Scientist: What part of the target does this nanobody cover?

Colleague: The target is the phage tail assembly chaperone protein, TAC, from Thermoactinomycetaceae, possibly just one domain of it. The binder covers a patch built from several helices and glycine-containing loops. Much of it is greasy, with acidic residues mixed in. Every structure and outcome we discuss is computed; none is measured in an experiment.

Scientist: These are the two sequences, numbered straight along each chain rather than by an antibody scheme.

Target: MANKQAGYVSIKLDKQRKFKYTFNALVELEDILGKGFGQMEGNFKMKDLRSIVWAGLIHESPDLTVEEAGDLIDQAESIEAVAKAATEAIEMTVGNKKK
Starting binder: QVQLVESGGGLVQAGGSLRLSCAASGRTSSIIETGWFRQAPGKERDIVAAISATGAYTYYADSVKGRFTISRDNAKNTVYLQMNSLKPEDTAVYYCNAYSLDILRFEFRTSWGQGTQVTVSS

This is the structural model for those sequences.
Amino acid sequence: MANKQAGYVSIKLDKQRKFKYTFNALVELEDILGKGFGQMEGNFKMKDLRSIVWAGLIHESPDLTVEEAGDLIDQAESIEAVAKAATEAIEMTVGNKKK
Amino acid sequence: QVQLVESGGGLVQAGGSLRLSCAASGRTSSIIETGWFRQAPGKERDIVAAISATGAYTYYADSVKGRFTISRDNAKNTVYLQMNSLKPEDTAVYYCNAYSLDILRFEFRTSWGQGTQVTVSS
């Protein structure tokens, strides 16, 4: 469930949690997934998904590890639901063009 | 899908300046990094500079540090390369590149522009 005014998307994992990508979380995610410039075309892996989930949760769970985020994905209704919620939450921060 | 259109190339004398623009369209919210590469005749395509989508980090090749500046205008979905103190060895075709993340498809994707010629005469 997206809450545009609060800037988060709810996702059921071990419990109902909130994805929110603060700018600091996005910077952390860029550090993990980026910096390969020209060499980054490769297969998306499940380690990438757990880093994305981790970045979306640290705003209220600052001690969460990436490995623990992976354990939370196992408890989700589906990987597709996780991916959808993360996509929506990232778009809230990055800002899709309104026009 | 992301489309990139470069502009700003041309002929300039050594010591001069040019500003390249890379305008992005399509699924621009999926971009996590944008960069400039260049390829001189008979050489491999080499990275010149890059900037993250947030702007939090930049990268410059050693050969251009202090002379080139990469920047972005997210309102226009455009990345710029300001090239100052140009040298004949900067002569090349400059390509814009975008690295994108499509979480729903579980994919990383790379997009390239068509390239713009920069020629620096002595």

Colleague: In the starting model, the binder's CDR1 reaches the target's Lys35 and Met40 through Glu33. CDR2 lies over the target's Val27, Glu30 and Phe37. CDR3 sets a greasy row, Leu101 to Phe108, against the target's Phe44, Ile52 and Ala83.

Scientist: Trial 1 makes two edits to that design: serine 52 to tyrosine in CDR2 and glutamate 107 to glutamine in CDR3. Do they render the binder less effective at binding the target?

Colleague: Yes, far less effective, by prediction, so the starting design remains the best so far. There, the binder's Ser52 hydrogen-bonds to the target's Glu30, while Glu107 only grazes Phe44. The model can't place either new side chain reliably, so the contacts don't explain the loss or say which edit causes it.

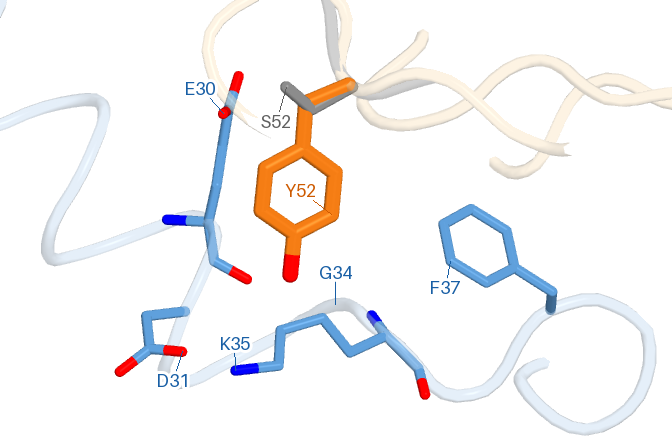
Serine 52 to tyrosine, laid onto the earlier design's pose, near the target's Glu30, Lys35 and Phe37; old side chain gray, new one orange, target residues blue. Each close-up shows one of several predicted models, with close polar atoms joined by dashes; a bond that most other predictions lack is treated as absent in the text.

Scientist: Trial 2 changes CDR3 only, phenylalanine 108 to tyrosine. What does that do to the strength of the complex?

Colleague: It is predicted to strengthen it, so Tyr108 joins the best design so far. Phe108 rests against the target's Phe44 and Asp48. Tyr108 keeps Phe44, adds Asn43 and hydrogen-bonds to Asp48. The likely reason is that tyrosine keeps the aromatic ring and brings a hydroxyl to an acidic neighbour.

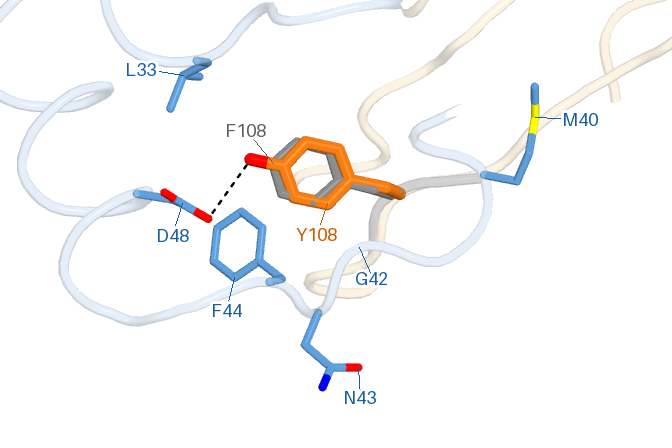
Phenylalanine 108 to tyrosine, with the target's Asn43, Phe44 and Asp48.

Scientist: Trial 3 combines glutamate 33 to tyrosine in CDR1, tyrosine 59 to aspartate in CDR2 and leucine 101 to isoleucine in CDR3. I hope you don't mind my asking, but do these edits reduce how well the binder holds onto the target?

Colleague: No, the hold is expected to become firmer, and all three edits are carried forward. Glu33 touches only the target's Gly36 by now; Tyr33 spreads over Lys35, Gly36, Gln39 and Met40, and its side chain hydrogen-bonds to Gly36's backbone. Asp59 keeps Phe37, adds Gly36 and hydrogen-bonds to Phe37's backbone. Ile101 keeps Phe44 but loses Ile52. Tyrosine's larger surface may help, but the trial can't divide the credit.

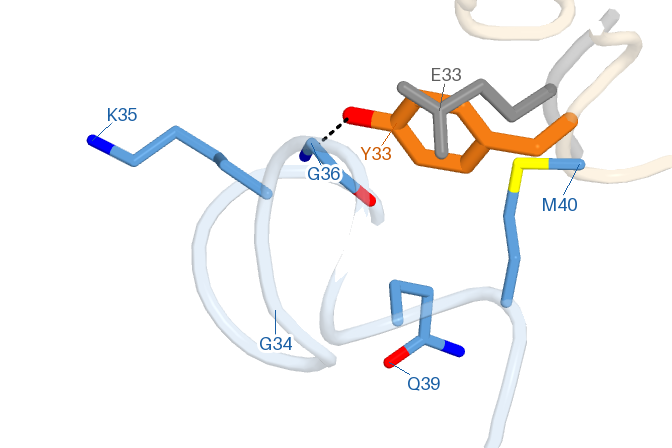
Glutamate 33 to tyrosine, with the target's Lys35, Gly36, Gln39 and Met40.

Scientist: Trial 4 makes tyrosine 33 to serine, isoleucine 103 to alanine and tyrosine 108 to phenylalanine. Is this variant an improvement over the best design so far?

Colleague: No, it's a large step backward in the predictions, and the best design stands. Besides what Tyr33 does, the binder's Ile103 sits on the target's Ile52 and Ala83, and Tyr108 hydrogen-bonds to Gln39 and Asp48. None of the replacements has a dependable position. All three remove something, bulk or a hydroxyl, which may be why, but their shares can't be separated.

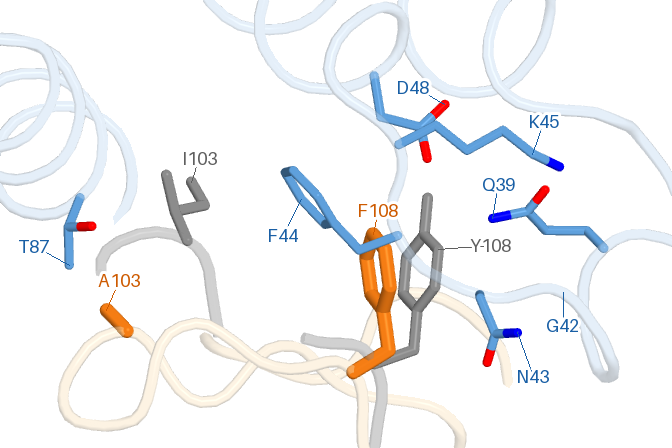
Tyrosine 108 to phenylalanine and isoleucine 103 to alanine, laid onto the earlier design's pose, near the target's Phe44, Asp48 and Thr87.

Scientist: Trial 5 is a single edit, isoleucine 103 to tryptophan. Is it harmful or helpful to the complex with the target?

Colleague: Harmful, and by a wide margin, according to the model. Ile103 lies against the target's Ile52 and Ala83, and no reliable placement emerges for Trp103. Tryptophan is much larger, so it is probably too big for this spot.

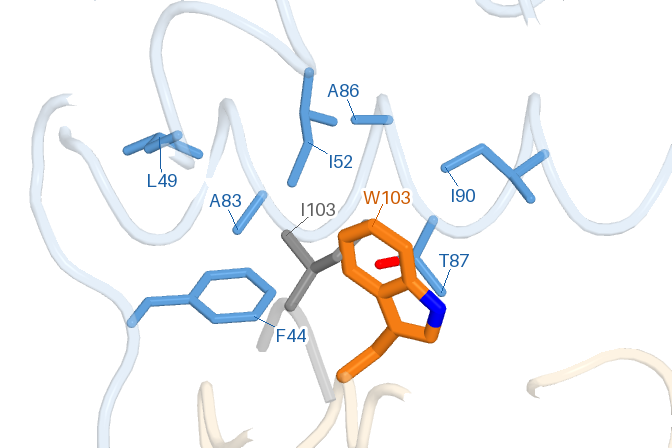
Isoleucine 103 to tryptophan, with the target's Ile52, Ala83 and Ala86.

Scientist: Trial 6 pairs threonine 54 to glycine in CDR2 with isoleucine 101 to threonine in CDR3. Comment on whether that favours or disfavours binding to the target.

Colleague: It is predicted to disfavour binding strongly. Thr54 nestles among the target's Phe23, Leu26, Val27 and Glu30, and hydrogen-bonds to Glu30 through both its backbone and its side chain. Ile101 touches Phe44. The new pose is unreliable, but glycine has no side chain to fill Thr54's place, a plausible cause. Threonine 101 may contribute too.

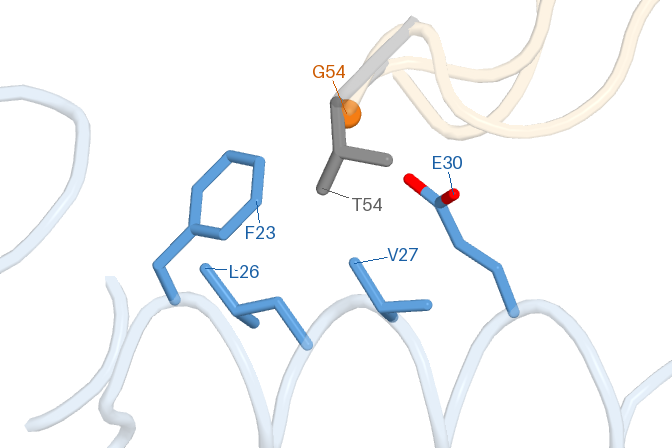
Threonine 54 to glycine, laid onto the earlier design's pose, near the target's Phe23, Leu26, Val27 and Glu30.

Scientist: Trial 7 makes glycine 26 to arginine, tyrosine 57 to histidine and phenylalanine 106 to leucine. Do they render the binder less effective?

Colleague: Yes, much less effective, as predicted. Residue 26 has no steady target contact before or after. His57 keeps the target's Glu30 and Asp31 and hydrogen-bonds to Val27's backbone, but leaves Lys35. Leu106 keeps Phe44 and loses Met46, Ile79 and Ala83. The binder's Arg27 also loses its salt bridge with the target's Glu91. Leucine lacks phenylalanine's ring and may cover less of the greasy surface, though the edits come together.

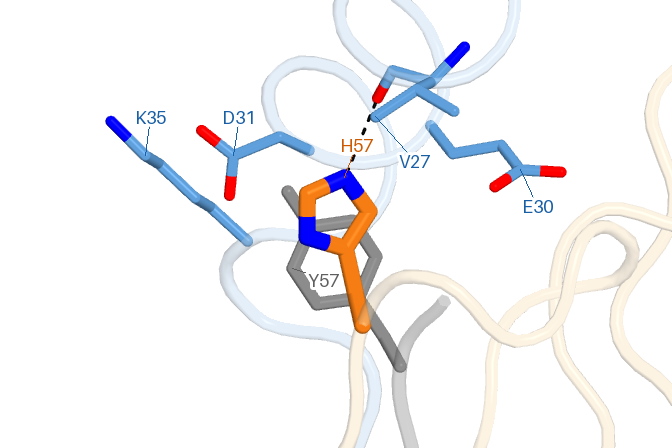
Tyrosine 57 to histidine, with the target's Val27, Glu30, Asp31 and Lys35.

Scientist: Trial 8 changes two CDR3 residues, isoleucine 101 to aspartate and tyrosine 108 to isoleucine. What happens to the strength of the complex?

Colleague: The prediction is that it weakens greatly. Ile101 sits on the target's Phe44, which Tyr108 also touches while hydrogen-bonding to Gln39 and Asp48. Neither replacement can be placed with confidence. A charged aspartate suits a greasy neighbour poorly, and isoleucine has no hydroxyl; either could be to blame.

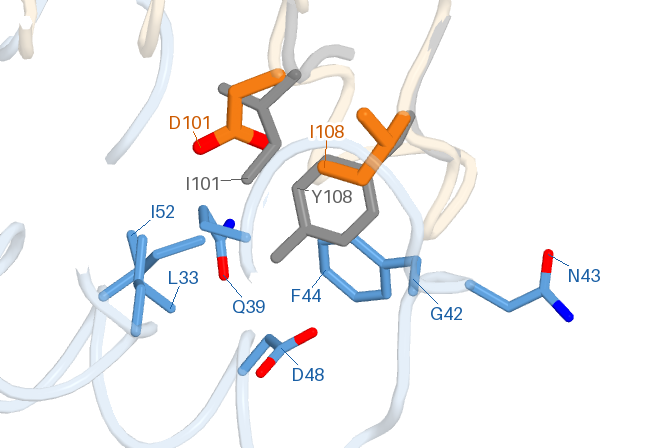
Tyrosine 108 to isoleucine and isoleucine 101 to aspartate, laid onto the earlier design's pose, near the target's Gln39, Phe44 and Asp48.

Scientist: Trial 9 joins aspartate 59 to serine with isoleucine 103 to valine. I hope you don't mind my asking, but do they reduce the hold on the target?

Colleague: Yes, the hold is predicted to drop sharply. Ser59 has no steady target contact, so Asp59's touch on Gly36 and Phe37 and its hydrogen bond to Phe37's backbone disappear. Val103 still meets Ile52 and Ala83. That points towards position 59, without proving it.

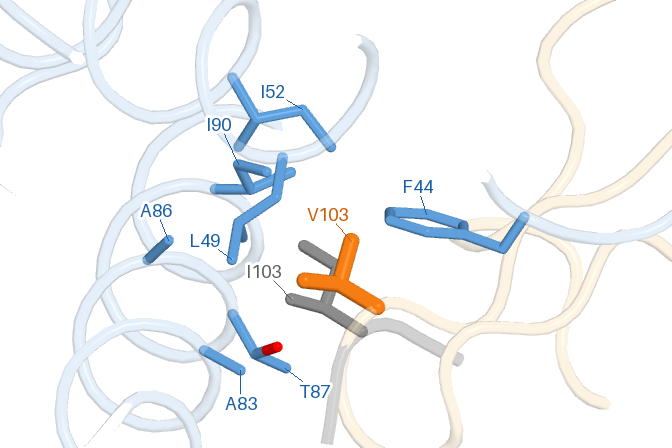
Isoleucine 103 to valine, with the target's Phe44, Ile52 and Ala83.

Scientist: Trial 10 changes only CDR1, glycine 35 to methionine. Is this variant an improvement over the best design so far?

Colleague: No, it's a plain step backward, by prediction. Gly35 merely brushes the target's Met40, and Met35 does gain Gly38. Around it, though, the binder's Ser29 loses Glu91, Ile32 loses Gln39 and Tyr33 loses Lys35. The bulkier side chain probably disturbs its CDR1 neighbours.

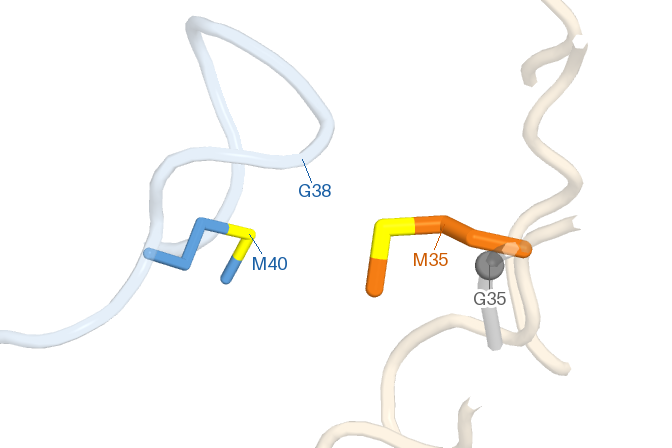
Glycine 35 to methionine, with the target's Gly38 and Met40.

Scientist: Trial 11 is phenylalanine 106 to threonine, alone. Harmful or helpful to the complex?

Colleague: Harmful, with a large predicted loss. Phe106 covers the target's Phe44, Met46, Ile79 and Ala83. Thr106 keeps only Phe44, with a backbone-to-backbone hydrogen bond there. Threonine is likely too small and polar to replace the ring on this greasy surface.

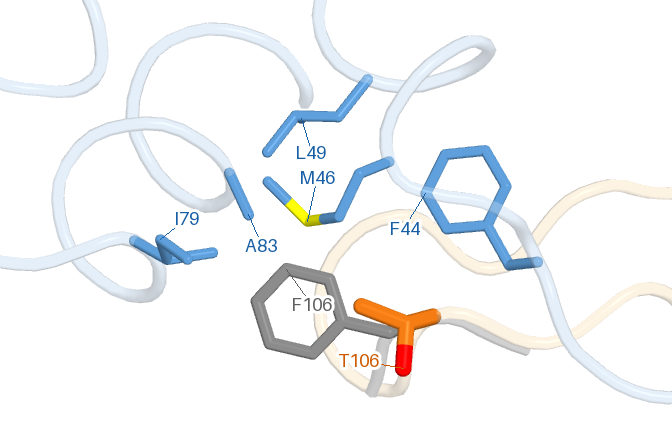
Phenylalanine 106 to threonine, with the target's Phe44, Met46, Ile79 and Ala83.

Scientist: Trial 12 makes glycine 26 to phenylalanine, isoleucine 32 to histidine and tyrosine 108 to methionine. Comment on whether this favours or disfavours binding.

Colleague: It disfavours binding, plainly, in the predictions. Phe26 makes no steady target contact, and His32 loses Ile32's touch on Gln39. Met108 keeps Gly42 and Asn43 but gives up Phe44 and the hydrogen bonds to Gln39 and Asp48. The whole pose shifts, and Arg27's salt bridge with Glu91 goes. Methionine's lack of a hydroxyl may matter, but the trial can't isolate it.

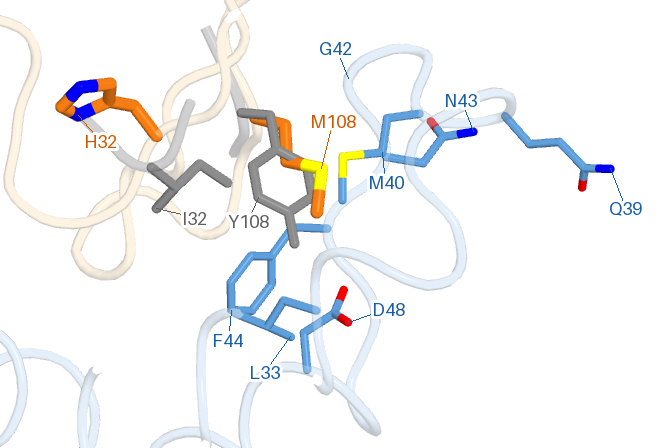
Tyrosine 108 to methionine and isoleucine 32 to histidine, with the target's Gln39, Asn43, Phe44 and Asp48.

Scientist: Trial 13 combines tyrosine 33 to phenylalanine, isoleucine 103 to valine and tyrosine 108 to phenylalanine. Is the binder less effective for it?

Colleague: Yes, far less effective, by prediction. Tyr33's hydrogen bond to Gly36's backbone and Tyr108's bonds to Gln39 and Asp48 both depend on hydroxyls that phenylalanine lacks. That is a plausible reason, but the new side chains have no trustworthy placement, and the edits aren't separated.

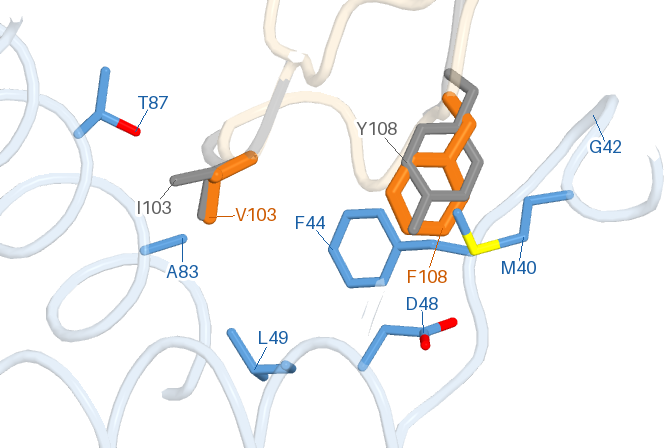
Tyrosine 108 to phenylalanine and isoleucine 103 to valine, with the target's Phe44, Asp48 and Ala83.

Scientist: Trial 14 tests tyrosine 108 to phenylalanine by itself. What does it do to the strength of the complex?

Colleague: It weakens it, plainly, according to the model. Phe108 still lies against the target's Asn43, Phe44 and Asp48, but the hydrogen bonds to Gln39 and Asp48 are gone. Tyr33 also loses its bond to Gly36's backbone. With one edit, the loss traces to the missing hydroxyl, directly or through that shift.

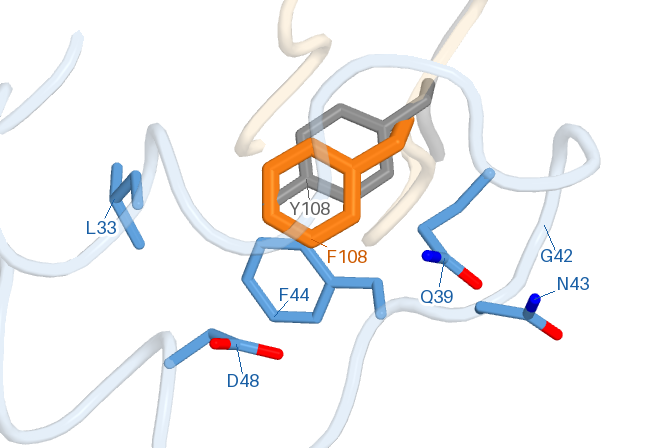
Tyrosine 108 to phenylalanine, with the target's Gln39, Asn43, Phe44 and Asp48.

Scientist: Trial 15 pairs alanine 56 to valine in CDR2 with tyrosine 99 to arginine in CDR3. Do these edits reduce how well the binder holds on?

Colleague: No, the hold is predicted to become firmer, and both edits enter the best design so far. Val56 stays on the target's Val27, as Ala56 does. Arg99 keeps Gln39 and Met40, adds Glu41, and its side chain hydrogen-bonds to the backbones of Gln39, Glu41 and Gly42. A positive charge near acidic Glu41 is a sensible match, though valine may share the credit.

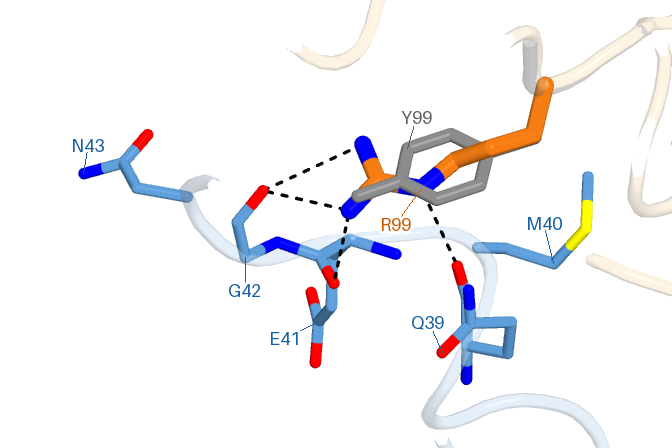
Tyrosine 99 to arginine, with the target's Gln39, Met40, Glu41 and Gly42.

Scientist: Trial 16 makes isoleucine 32 to glutamine, alanine 50 to tyrosine and leucine 104 to glutamate. Is it an improvement over the best design so far?

Colleague: No, it's predicted to be on par, so the best design stays. Gln32 loses Gln39 of the target. Tyr50 gives up Met40, keeps Phe37 and gains a hydrogen bond to Gly34's backbone. Glu104 keeps Lys84 and exchanges Ala83 for Thr87. The pose shifts, and gains and losses may simply offset.

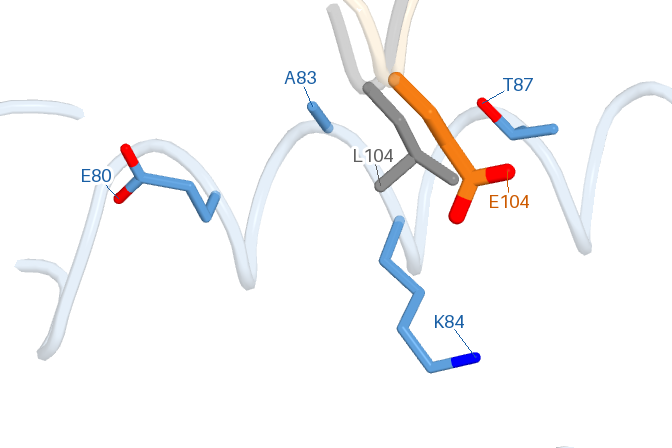
Leucine 104 to glutamate, with the target's Ala83, Lys84 and Thr87.

Scientist: Trial 17 combines isoleucine 32 to leucine, alanine 53 to leucine and arginine 99 to glutamine. Harmful or helpful?

Colleague: Harmful, plainly, as modelled. Leu32 moves from Gln39 to the target's Glu30, Leu33 and Met40. Leu53 keeps its backbone hydrogen bond to Glu30 and adds Val94. Gln99 loses Gln39, Glu41 and Gly42, meeting Phe37 and Gly38 instead. Losing the positive charge near Glu41 may be the cost, but three edits are mixed here.

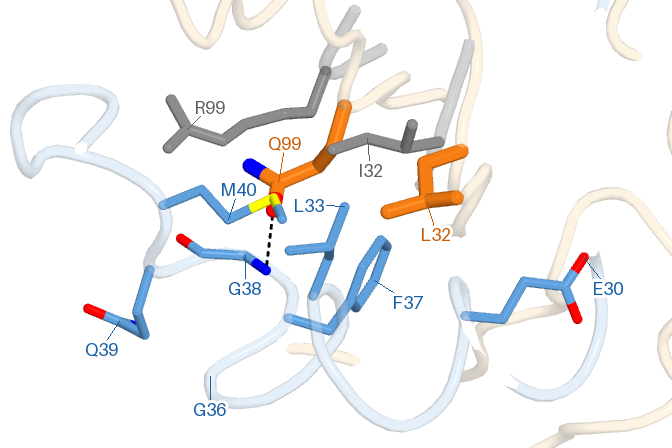
Arginine 99 to glutamine and isoleucine 32 to leucine, with the target's Glu30, Gly38, Gln39 and Met40.

Scientist: Trial 18 changes two neighbours in CDR2, serine 52 to tyrosine and alanine 53 to arginine. Does that favour or disfavour binding?

Colleague: It is predicted to disfavour binding, plainly. Tyr52 still touches the target's Glu30 and gains Lys35, plus hydrogen bonds to the backbones of Gly34 and Lys35, but Ser52's hydrogen bond to Glu30 goes. Arg53 swaps its backbone bond to Glu30 for one to Thr93. Losing both Glu30 bonds may outweigh the gains.

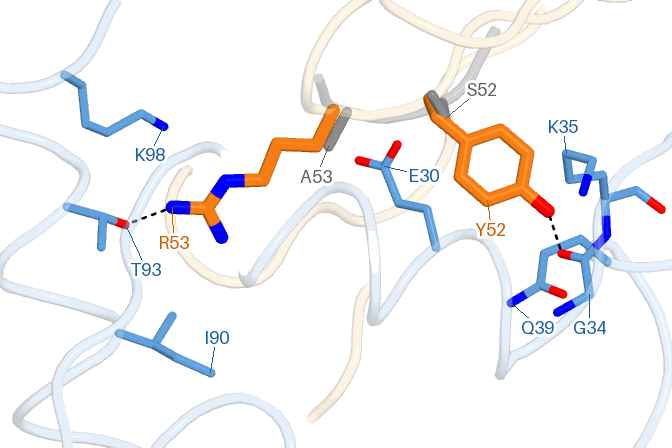
Serine 52 to tyrosine and alanine 53 to arginine, with the target's Glu30, Gly34, Lys35 and Thr93.

Scientist: Which design ends up best overall?

Colleague: The one from trial 15, carrying Tyr33, Val56, Asp59, Arg99, Ile101 and Tyr108. It is predicted to be far better than the start, with a confidently modelled interface. Whether it really binds is unknown.

Final binder: QVQLVESGGGLVQAGGSLRLSCAASGRTSSIIYTGWFRQAPGKERDIVAAISATGVYTDYADSVKGRFTISRDNAKNTVYLQMNSLKPEDTAVYYCNARSIDILRFEYRTSWGQGTQVTVSS

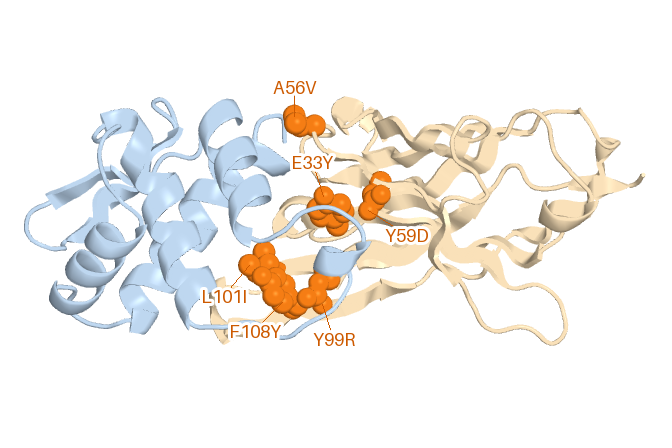
The whole final complex, target pale blue and binder pale orange, with the side chains that differ from the start as orange spheres.

Scientist: So what does this target want from a binder?

Colleague: The predictions favor a greasy CDR3 with polar groups at its edges. The clearest lessons come from single edits. Position 108 wants tyrosine, a ring for the target's Phe44 and a hydroxyl for Asp48. Position 106 wants phenylalanine over the greasy patch, not threonine. Position 103 should avoid tryptophan; isoleucine serves well, while alanine and valine fail only in combinations. Position 35 should stay glycine rather than methionine.

Scientist: And where is the evidence mixed?

Colleague: Tyrosine at 33, aspartate at 59 and arginine at 99 arrive in winning combinations, and replacing them always accompanies a loss, but never in isolation. Threonine at 54 and a greasy residue at 101 look sensible on the same terms. Near Glu30, small residues at 52 and 53 seem safer than large ones. Keeping Arg27 for its salt bridge with Glu91 is reasonable, though no trial edits it. Positions 32, 50 and 104 look more forgiving, since changing all three together leaves the prediction about level.